Substitutions in a minibinder against a Leptospiraceae cupin

The target is a Cupin 2 conserved barrel domain protein from Leptospiraceae, or possibly one domain of it: MAAQYYDIQDSRRIFGSEVELMKFLKSLLIKDYKIYEMQNEKGTIVPYHAHAHTETILVLEGVMRLIIEEDIVDIYPGQMVTIQPFAVHMAAFPQESGARFYLLYSERGKQKLFPQQD

The starting design is an 85-residue minibinder: MKDFFDLDENSVEVSKETYKKIFKLVKKKIKSTGKPLTLEDAFEIVKEVDPEVYKKALKINKKNPDAGFALAVEGGGHFIYLLKR

Folding the sequences together gives this model.
Amino acid sequence: MAAQYYDIQDSRRIFGSEVELMKFLKSLLIKDYKIYEMQNEKGTIVPYHAHAHTETILVLEGVMRLIIEEDIVDIYPGQMVTIQPFAVHMAAFPQESGARFYLLYSERGKQKLFPQQD
Amino acid sequence: MKDFFDLDENSVEVSKETYKKIFKLVKKKIKSTGKPLTLEDAFEIVKEVDPEVYKKALKINKKNPDAGFALAVEGGGHFIYLLKR
């Protein structure tokens, strides 16, 4: 049963290599997407919030602990979480090294950022 | 496996009912304002739902005025956290 507020994917199953991932991310910039590389230290709190756009977080290093609606969701390196519009969420960074991650979204609220191959 | 939410005297245990009421109001506040939840808003919500929990949270906040507000379940307990930044 998929959660109606978020979905978790593994970037290594979607993209065959880091090179292909980076090509895809660069292609999003042409389509008016915002891509930010972030580094948050242990103990950083992103307060509860929500927004109209779909947001994808791809963790590169460390662990990001999200609370999305009522679910606690830990995101590990190589994993992505896509948060649906208006889902209430907050983030914490429990590991000593914090976490480094990409934050991806479009102001137009696109639902699917990454191709899925079945 | 990290004990980030298990830190010390920075938490207040609450009933499951209180936890769900607080979270429901947190969602409502965020959706109505369109802005991140402020600590002031969090305290107003806690006070409305459970004045005794509010008193305990206020005591912690005096020691940690720039706290991060969180709600978590740990070991079957329901908690409000005022996390040091």

The site includes a target loop bearing I45, Y48 and H49. Binder L37 and L71 hydrogen-bond to target Y48 through their backbones, binder K27 forms a salt bridge with target E69, and binder F4 and F5 rest against target P94 and R65, respectively. All structures and outcomes here are computed predictions, untested by experiment. Every substitution is in the binder, and each variant is built on and compared with the current lead, initially the starting design.

Variant 1, F4→L with K27→W, is predicted to bind worse. Position 4 shifts from target P94 to R65. W27 still meets target V88 but cannot form the salt bridge with E69, a plausible cost despite a new backbone hydrogen bond between binder V73 and target E70.

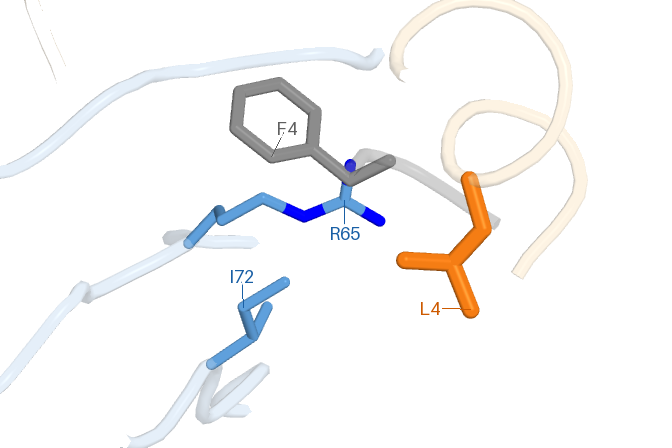
F4→L near target R65 and I72, with the old binder laid onto the new pose, the old side chain gray, the new one orange and target residues blue. Dashes in these pictures mark polar contacts in a single prediction; a bond that most other predictions lack is treated as absent in the text.

Variant 2 combines A72→I and L83→I, and predicted binding is improved. Binder strand position 72, previously without a stable contact, now reaches target I72. On the third strand, I83 keeps target I45 and adds M90. Both branched side chains seem to cover more hydrophobic surface, though their contributions cannot be separated. This becomes the current lead.

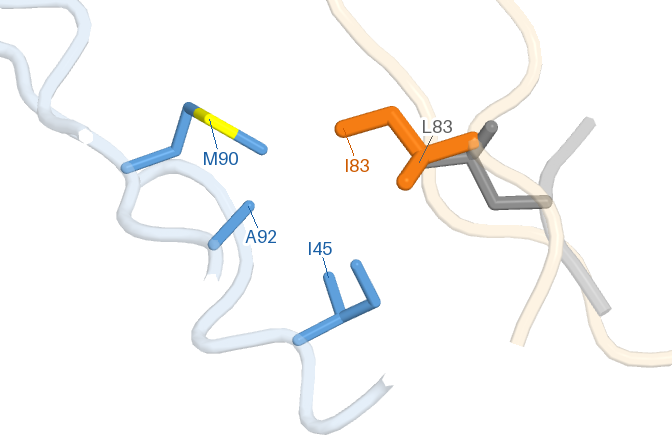
L83→I with target I45, M90 and A92.

Variant 3, L37→M with V73→F, is far inferior by the score. Loop residue 37 keeps its backbone hydrogen bond to target Y48 but stops packing against it. F73 loses valine's slight contact with target I72, and binder R85 loses its hydrogen bond to target G43. Leucine may fit the tyrosine better than flexible methionine does.

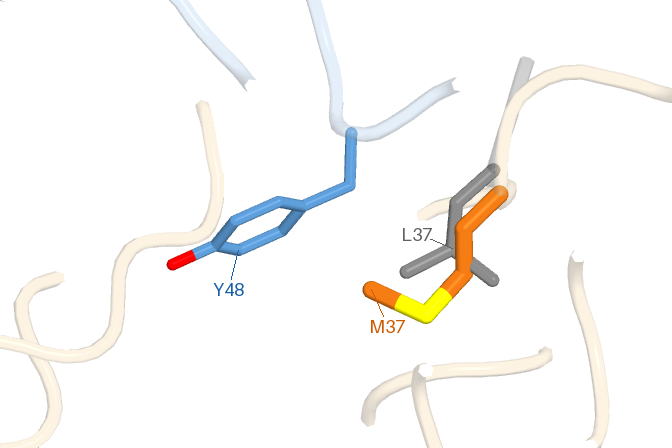
L37→M beside target Y48.

Variant 4, A70→L with L71→Y, is predicted to be very harmful. In the current lead, strand residue A70 grazes target Y48, I67 and M90, while L71 bonds to Y48 through its backbone. The variant cannot be placed reliably, so crowding by the larger side chains is only an inference.

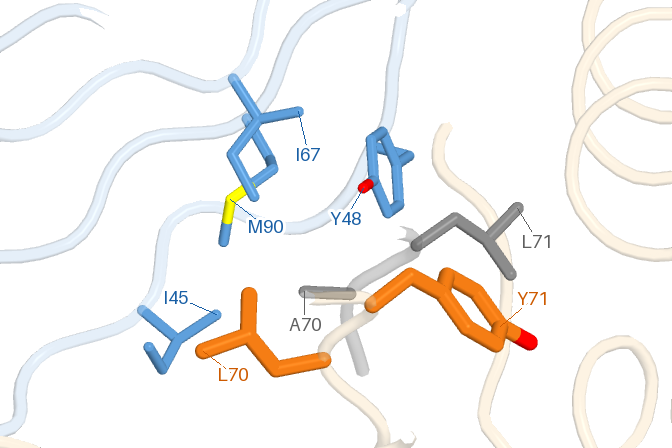
A70→L and L71→Y with target I45, Y48, I67 and M90.

Variant 5 carries F5→V and E48→K, and predicted binding is reduced. Valine loses the contact that the phenyl ring makes with target R65. Binder position 48, on the second helix, has no lasting contact in either form, so the lost ring is the likelier explanation.

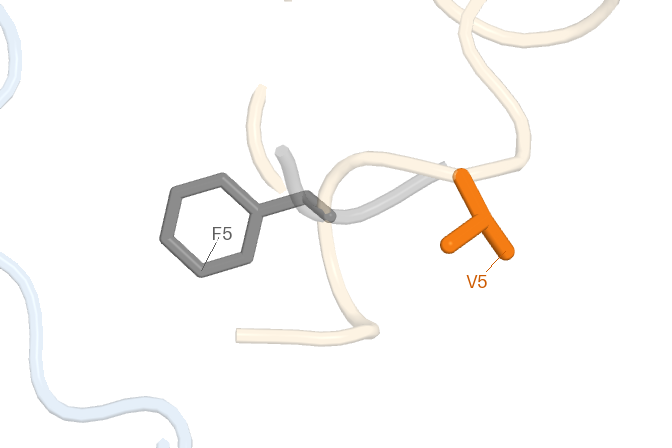
F5→V, with the old binder laid onto the new pose and no target residue close enough to draw.

Variant 6, G68→I with A70→F, is predicted to bind much worse. Both original strand residues are small and only skim the target, G68 at target I45. No dependable complex emerges, possibly because this strand lies too close to the target to accept so much bulk.

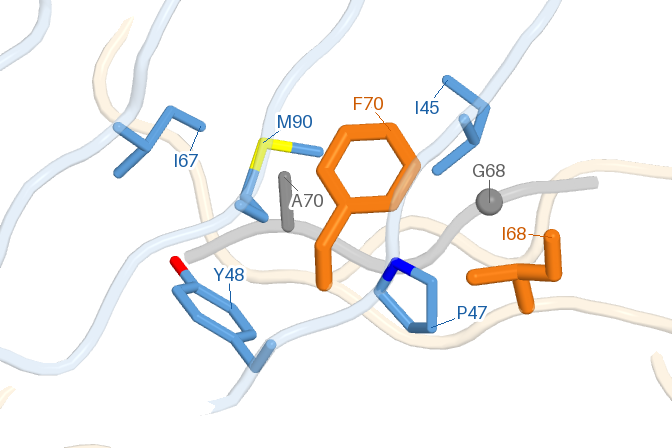
G68→I and A70→F with target I45, P47, Y48, I67 and M90.

Variant 7, F5→K with F23→Y, is inferior by the score. On the first helix, Y23 keeps its contact with target E69, adds a hydrogen bond to it and reaches E70. Binder I30 and I72 also gain contacts, with target V88 and I67. However, K5 loses target R65, whose positive charge may repel it, and this loss could outweigh the gains.

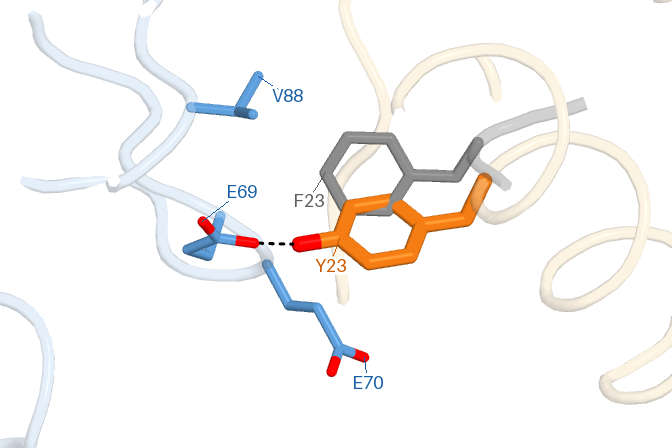
F23→Y with target E69, E70 and V88.

Variant 8 pairs F5→I with I83→P, and predicted binding is sharply reduced. The replaced residues touch target R65 (from F5) and I45 and M90 (from I83), and the new binding mode is uncertain. Proline lacks a backbone amide hydrogen and may disrupt the strand.

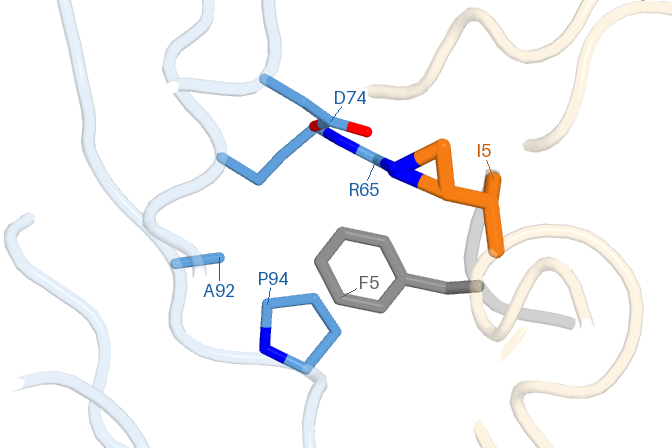
F5→I with target R65, D74, A92 and P94.

Variant 9, L37→Y with R85→H, is predicted to bind far more weakly. In the current lead, L37 holds target Y48 and the terminal R85 hydrogen-bonds to the backbone of target G43. Changing both may loosen the grip on this loop, but the variant's placement is too uncertain to tell.

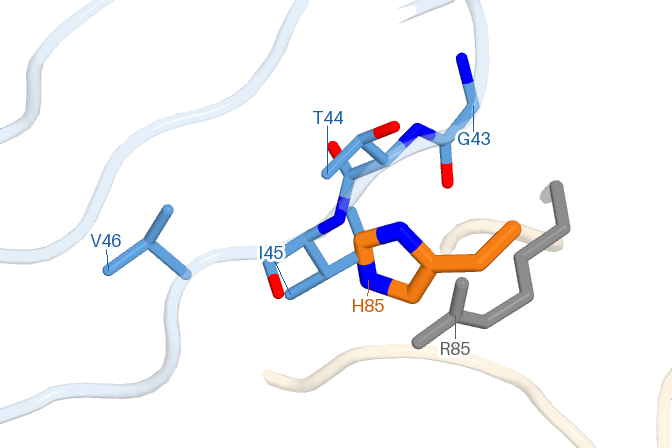
R85→H, laid onto the earlier design's pose, with target G43, T44, I45 and V46.

Variant 10, K27→L with R85→H, is far inferior by the score. It yields no trustworthy pose. Leucine cannot replace lysine's charge pairing with target E69, so, as in variant 1, the missing salt bridge is a reasonable suspect.

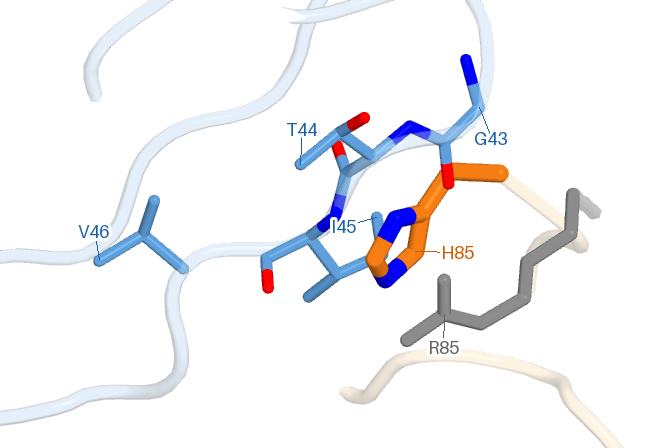
R85→H near target G43, T44, I45 and V46, with the variant laid onto the earlier design's pose.

Variant 11, K2→R with R85→H, is predicted to bind worse. Position 2 has no steady partner before or after. H85 retains the hydrogen bond to target G43 and also rests against it, so the contacts do not explain the decline. The milder loss here suggests that L37→Y and K27→L add to the damage in variants 9 and 10.

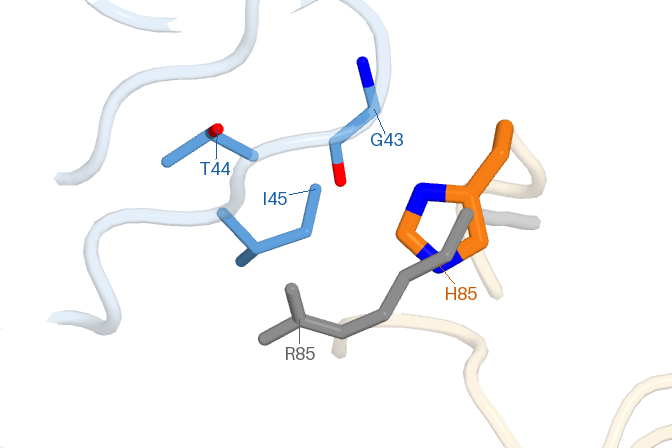
R85→H with target G43, T44 and I45.

Variant 12, P36→Y with L37→Y, is predicted to be strongly harmful. P36 ordinarily sits against target P47 and H49, next to the backbone bond from binder L37 to target Y48. The new contacts cannot be read with confidence. Adjacent tyrosines may be too bulky here, and removing proline may relax the loop's shape.

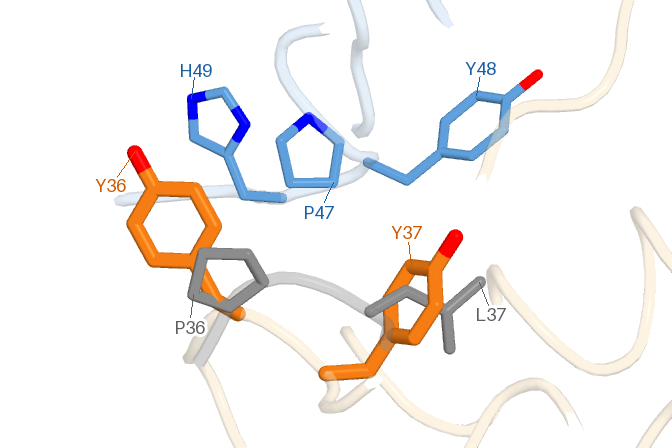
P36→Y and L37→Y with target P47, Y48 and H49.

Variant 13, K31→Y with T33→S, is predicted to bind more tightly. Where K31 has no stable contact, Y31 hydrogen-bonds to the backbone of target F86 and lies against V88. Position 33, on the same helix, stays out of contact. Tyrosine's combination of ring and hydroxyl is the likely benefit, although it is not tested alone. Both substitutions enter the current lead.

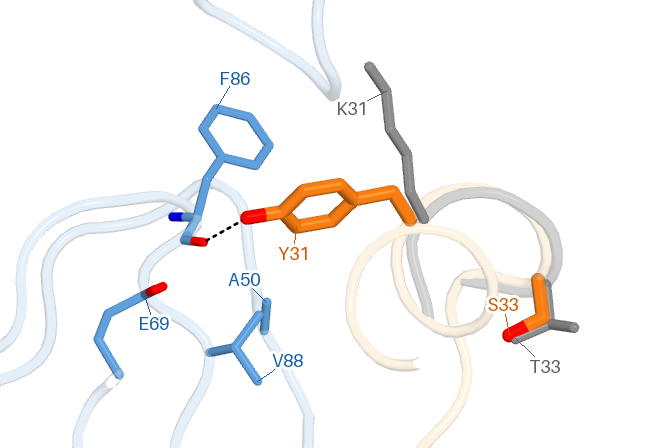
K31→Y and T33→S with target A50, E69, F86 and V88.

Variant 14 carries Y19→F and L71→M, and predicted binding is essentially unchanged. Helix residue 19 still touches target E70 without its hydroxyl. M71 preserves the hydrogen bond to target Y48, as might be expected of a bond made by the binder's backbone.

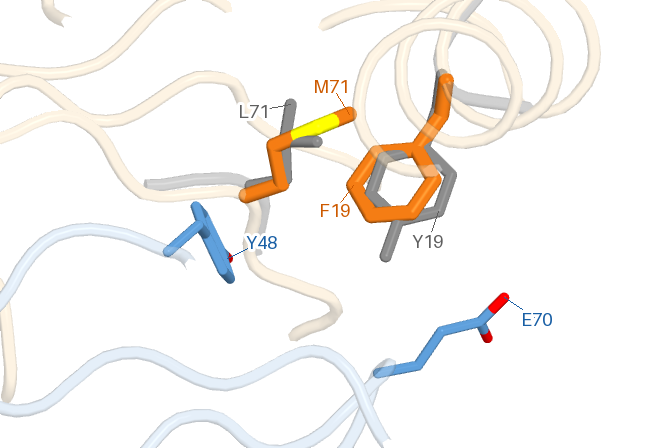
Y19→F and L71→M with target Y48 and E70.

Variant 15, A70→M with I72→E, is predicted to bind much worse. M70 presses against target I67 and M90, where alanine only brushes Y48 and I67. E72 still meets target I72, but placing a carboxylate against a hydrocarbon side chain is probably costly. Binder F4 and F5 gain target P94, while F5 leaves target I67, suggesting a shifted fit.

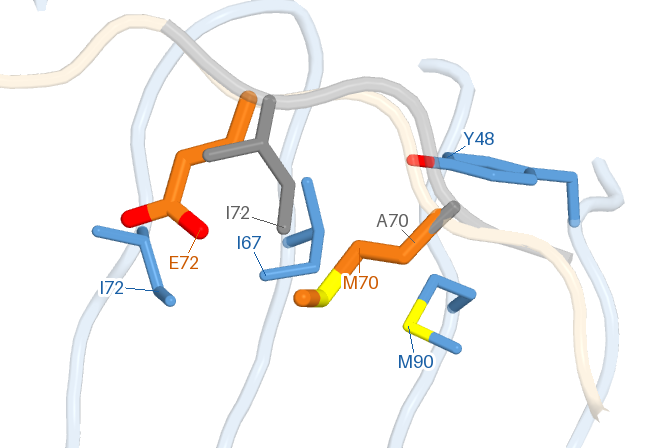
A70→M and I72→E with target Y48, I67, I72 and M90.

Variant 16, Y31→W with G34→M, is predicted to be harmless. Tryptophan, also an aromatic hydrogen-bond donor, reproduces tyrosine's contacts with target F86 and V88. Loop residue M34 newly reaches target H51 and F86, yet there is no clear net gain, and the current lead stands.

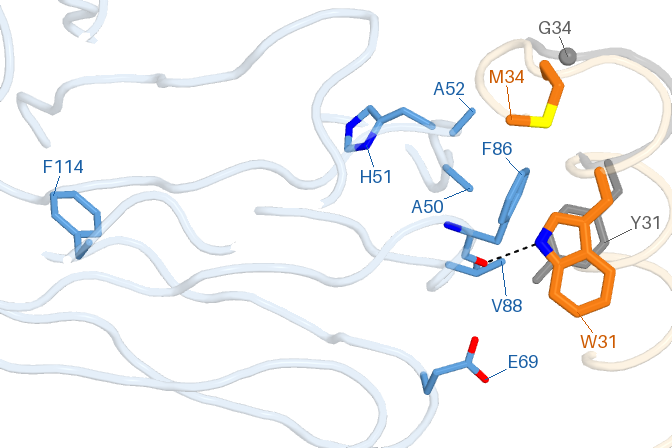
Y31→W and G34→M with target residues including H51, F86 and V88.

Variant 17, Y19→R with G75→K, leaves predicted binding about the same. R19 exchanges packing against target E70 for a salt bridge with it, perhaps an even trade. Loop position 75 makes no persistent contact either way. Neither substitution is adopted from this variant.

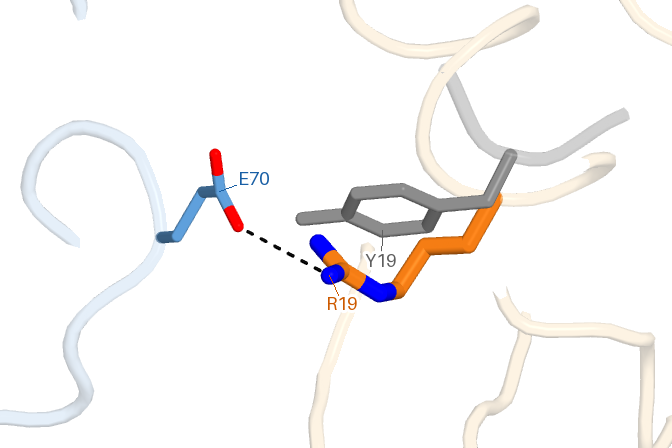
Y19→R beside target E70.

Variant 18, F4→D with A70→M, is inferior by the score. Despite its complementary charge, D4 hardly reaches target R65, which the phenyl ring lies against. M70 again contacts target I67 and M90, and binder F5 again loses target I67. The repetition suggests that methionine gains its contact at the expense of F5.

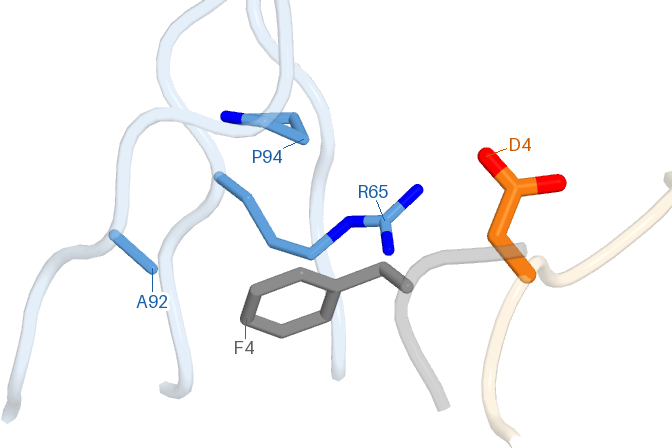
F4→D with target R65, A92 and P94.

Variant 19, V73→T with G75→K, is superior by the score. Strand residue 73 keeps a faint contact with target I72 and drops one with E70, K75 has no stable partner, and binder F23 gains target E70. These small changes do not readily explain the result. Threonine may suit an edge position by keeping valine's branching while adding polarity, but neither substitution is isolated. Both are carried forward.

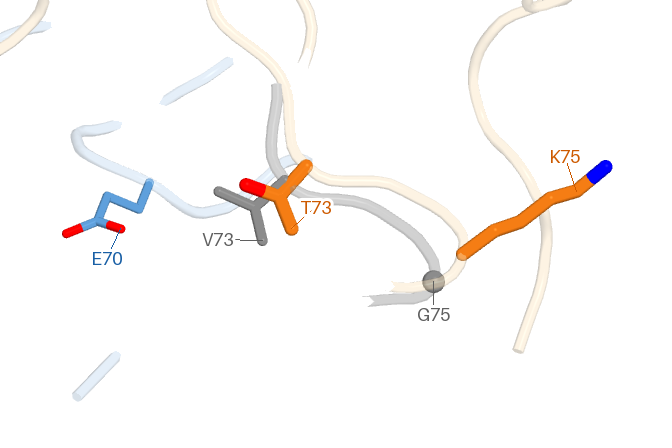
V73→T and G75→K near target E70.

The best design overall is variant 19, which carries K31→Y, T33→S, A72→I, V73→T, G75→K and L83→I. It has a confidently modelled interface and is predicted to bind far better than the starting design.

Its sequence is: MKDFFDLDENSVEVSKETYKKIFKLVKKKIYSSGKPLTLEDAFEIVKEVDPEVYKKALKINKKNPDAGFALITEKGGHFIYLIKR

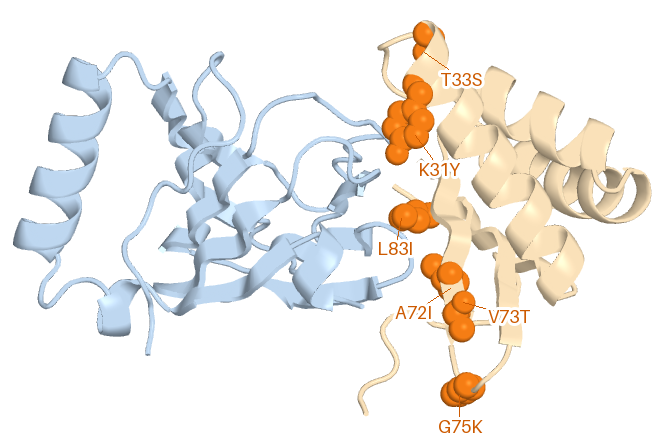
The whole final complex, with the target pale blue, the binder pale orange and side chains that differ from the start as orange spheres.

The predictions favor a binder that holds the loop around target Y48 with backbone hydrogen bonds from positions 37 and 71, supported by packing from binder I30, P36, L37 and F69. Position 71 accepts leucine or methionine. They favor isoleucines at binder positions 72 and 83 against target I72 and I45, phenylalanines at 4 and 5 against target R65, and arginine at 85 beside target G43. On the first helix, the favored pattern is lysine at 27 for target E69, F23 against target E69 and E70, and an aromatic donor at 31, tyrosine or tryptophan, for target F86 and V88. Position 19 is tolerant, and T73 with K75 is favored as a pair.

Because substitutions come in pairs, the cautions about single positions are inferences. The predictions disfavor enlarging binder A70, replacing L37 with methionine or tyrosine, removing the rings at 4 and 5 or the charge at 27, and introducing glutamate at 72, proline at 83 or histidine at 85. Added contacts alone do not ensure better predicted binding, particularly when an existing one is given up.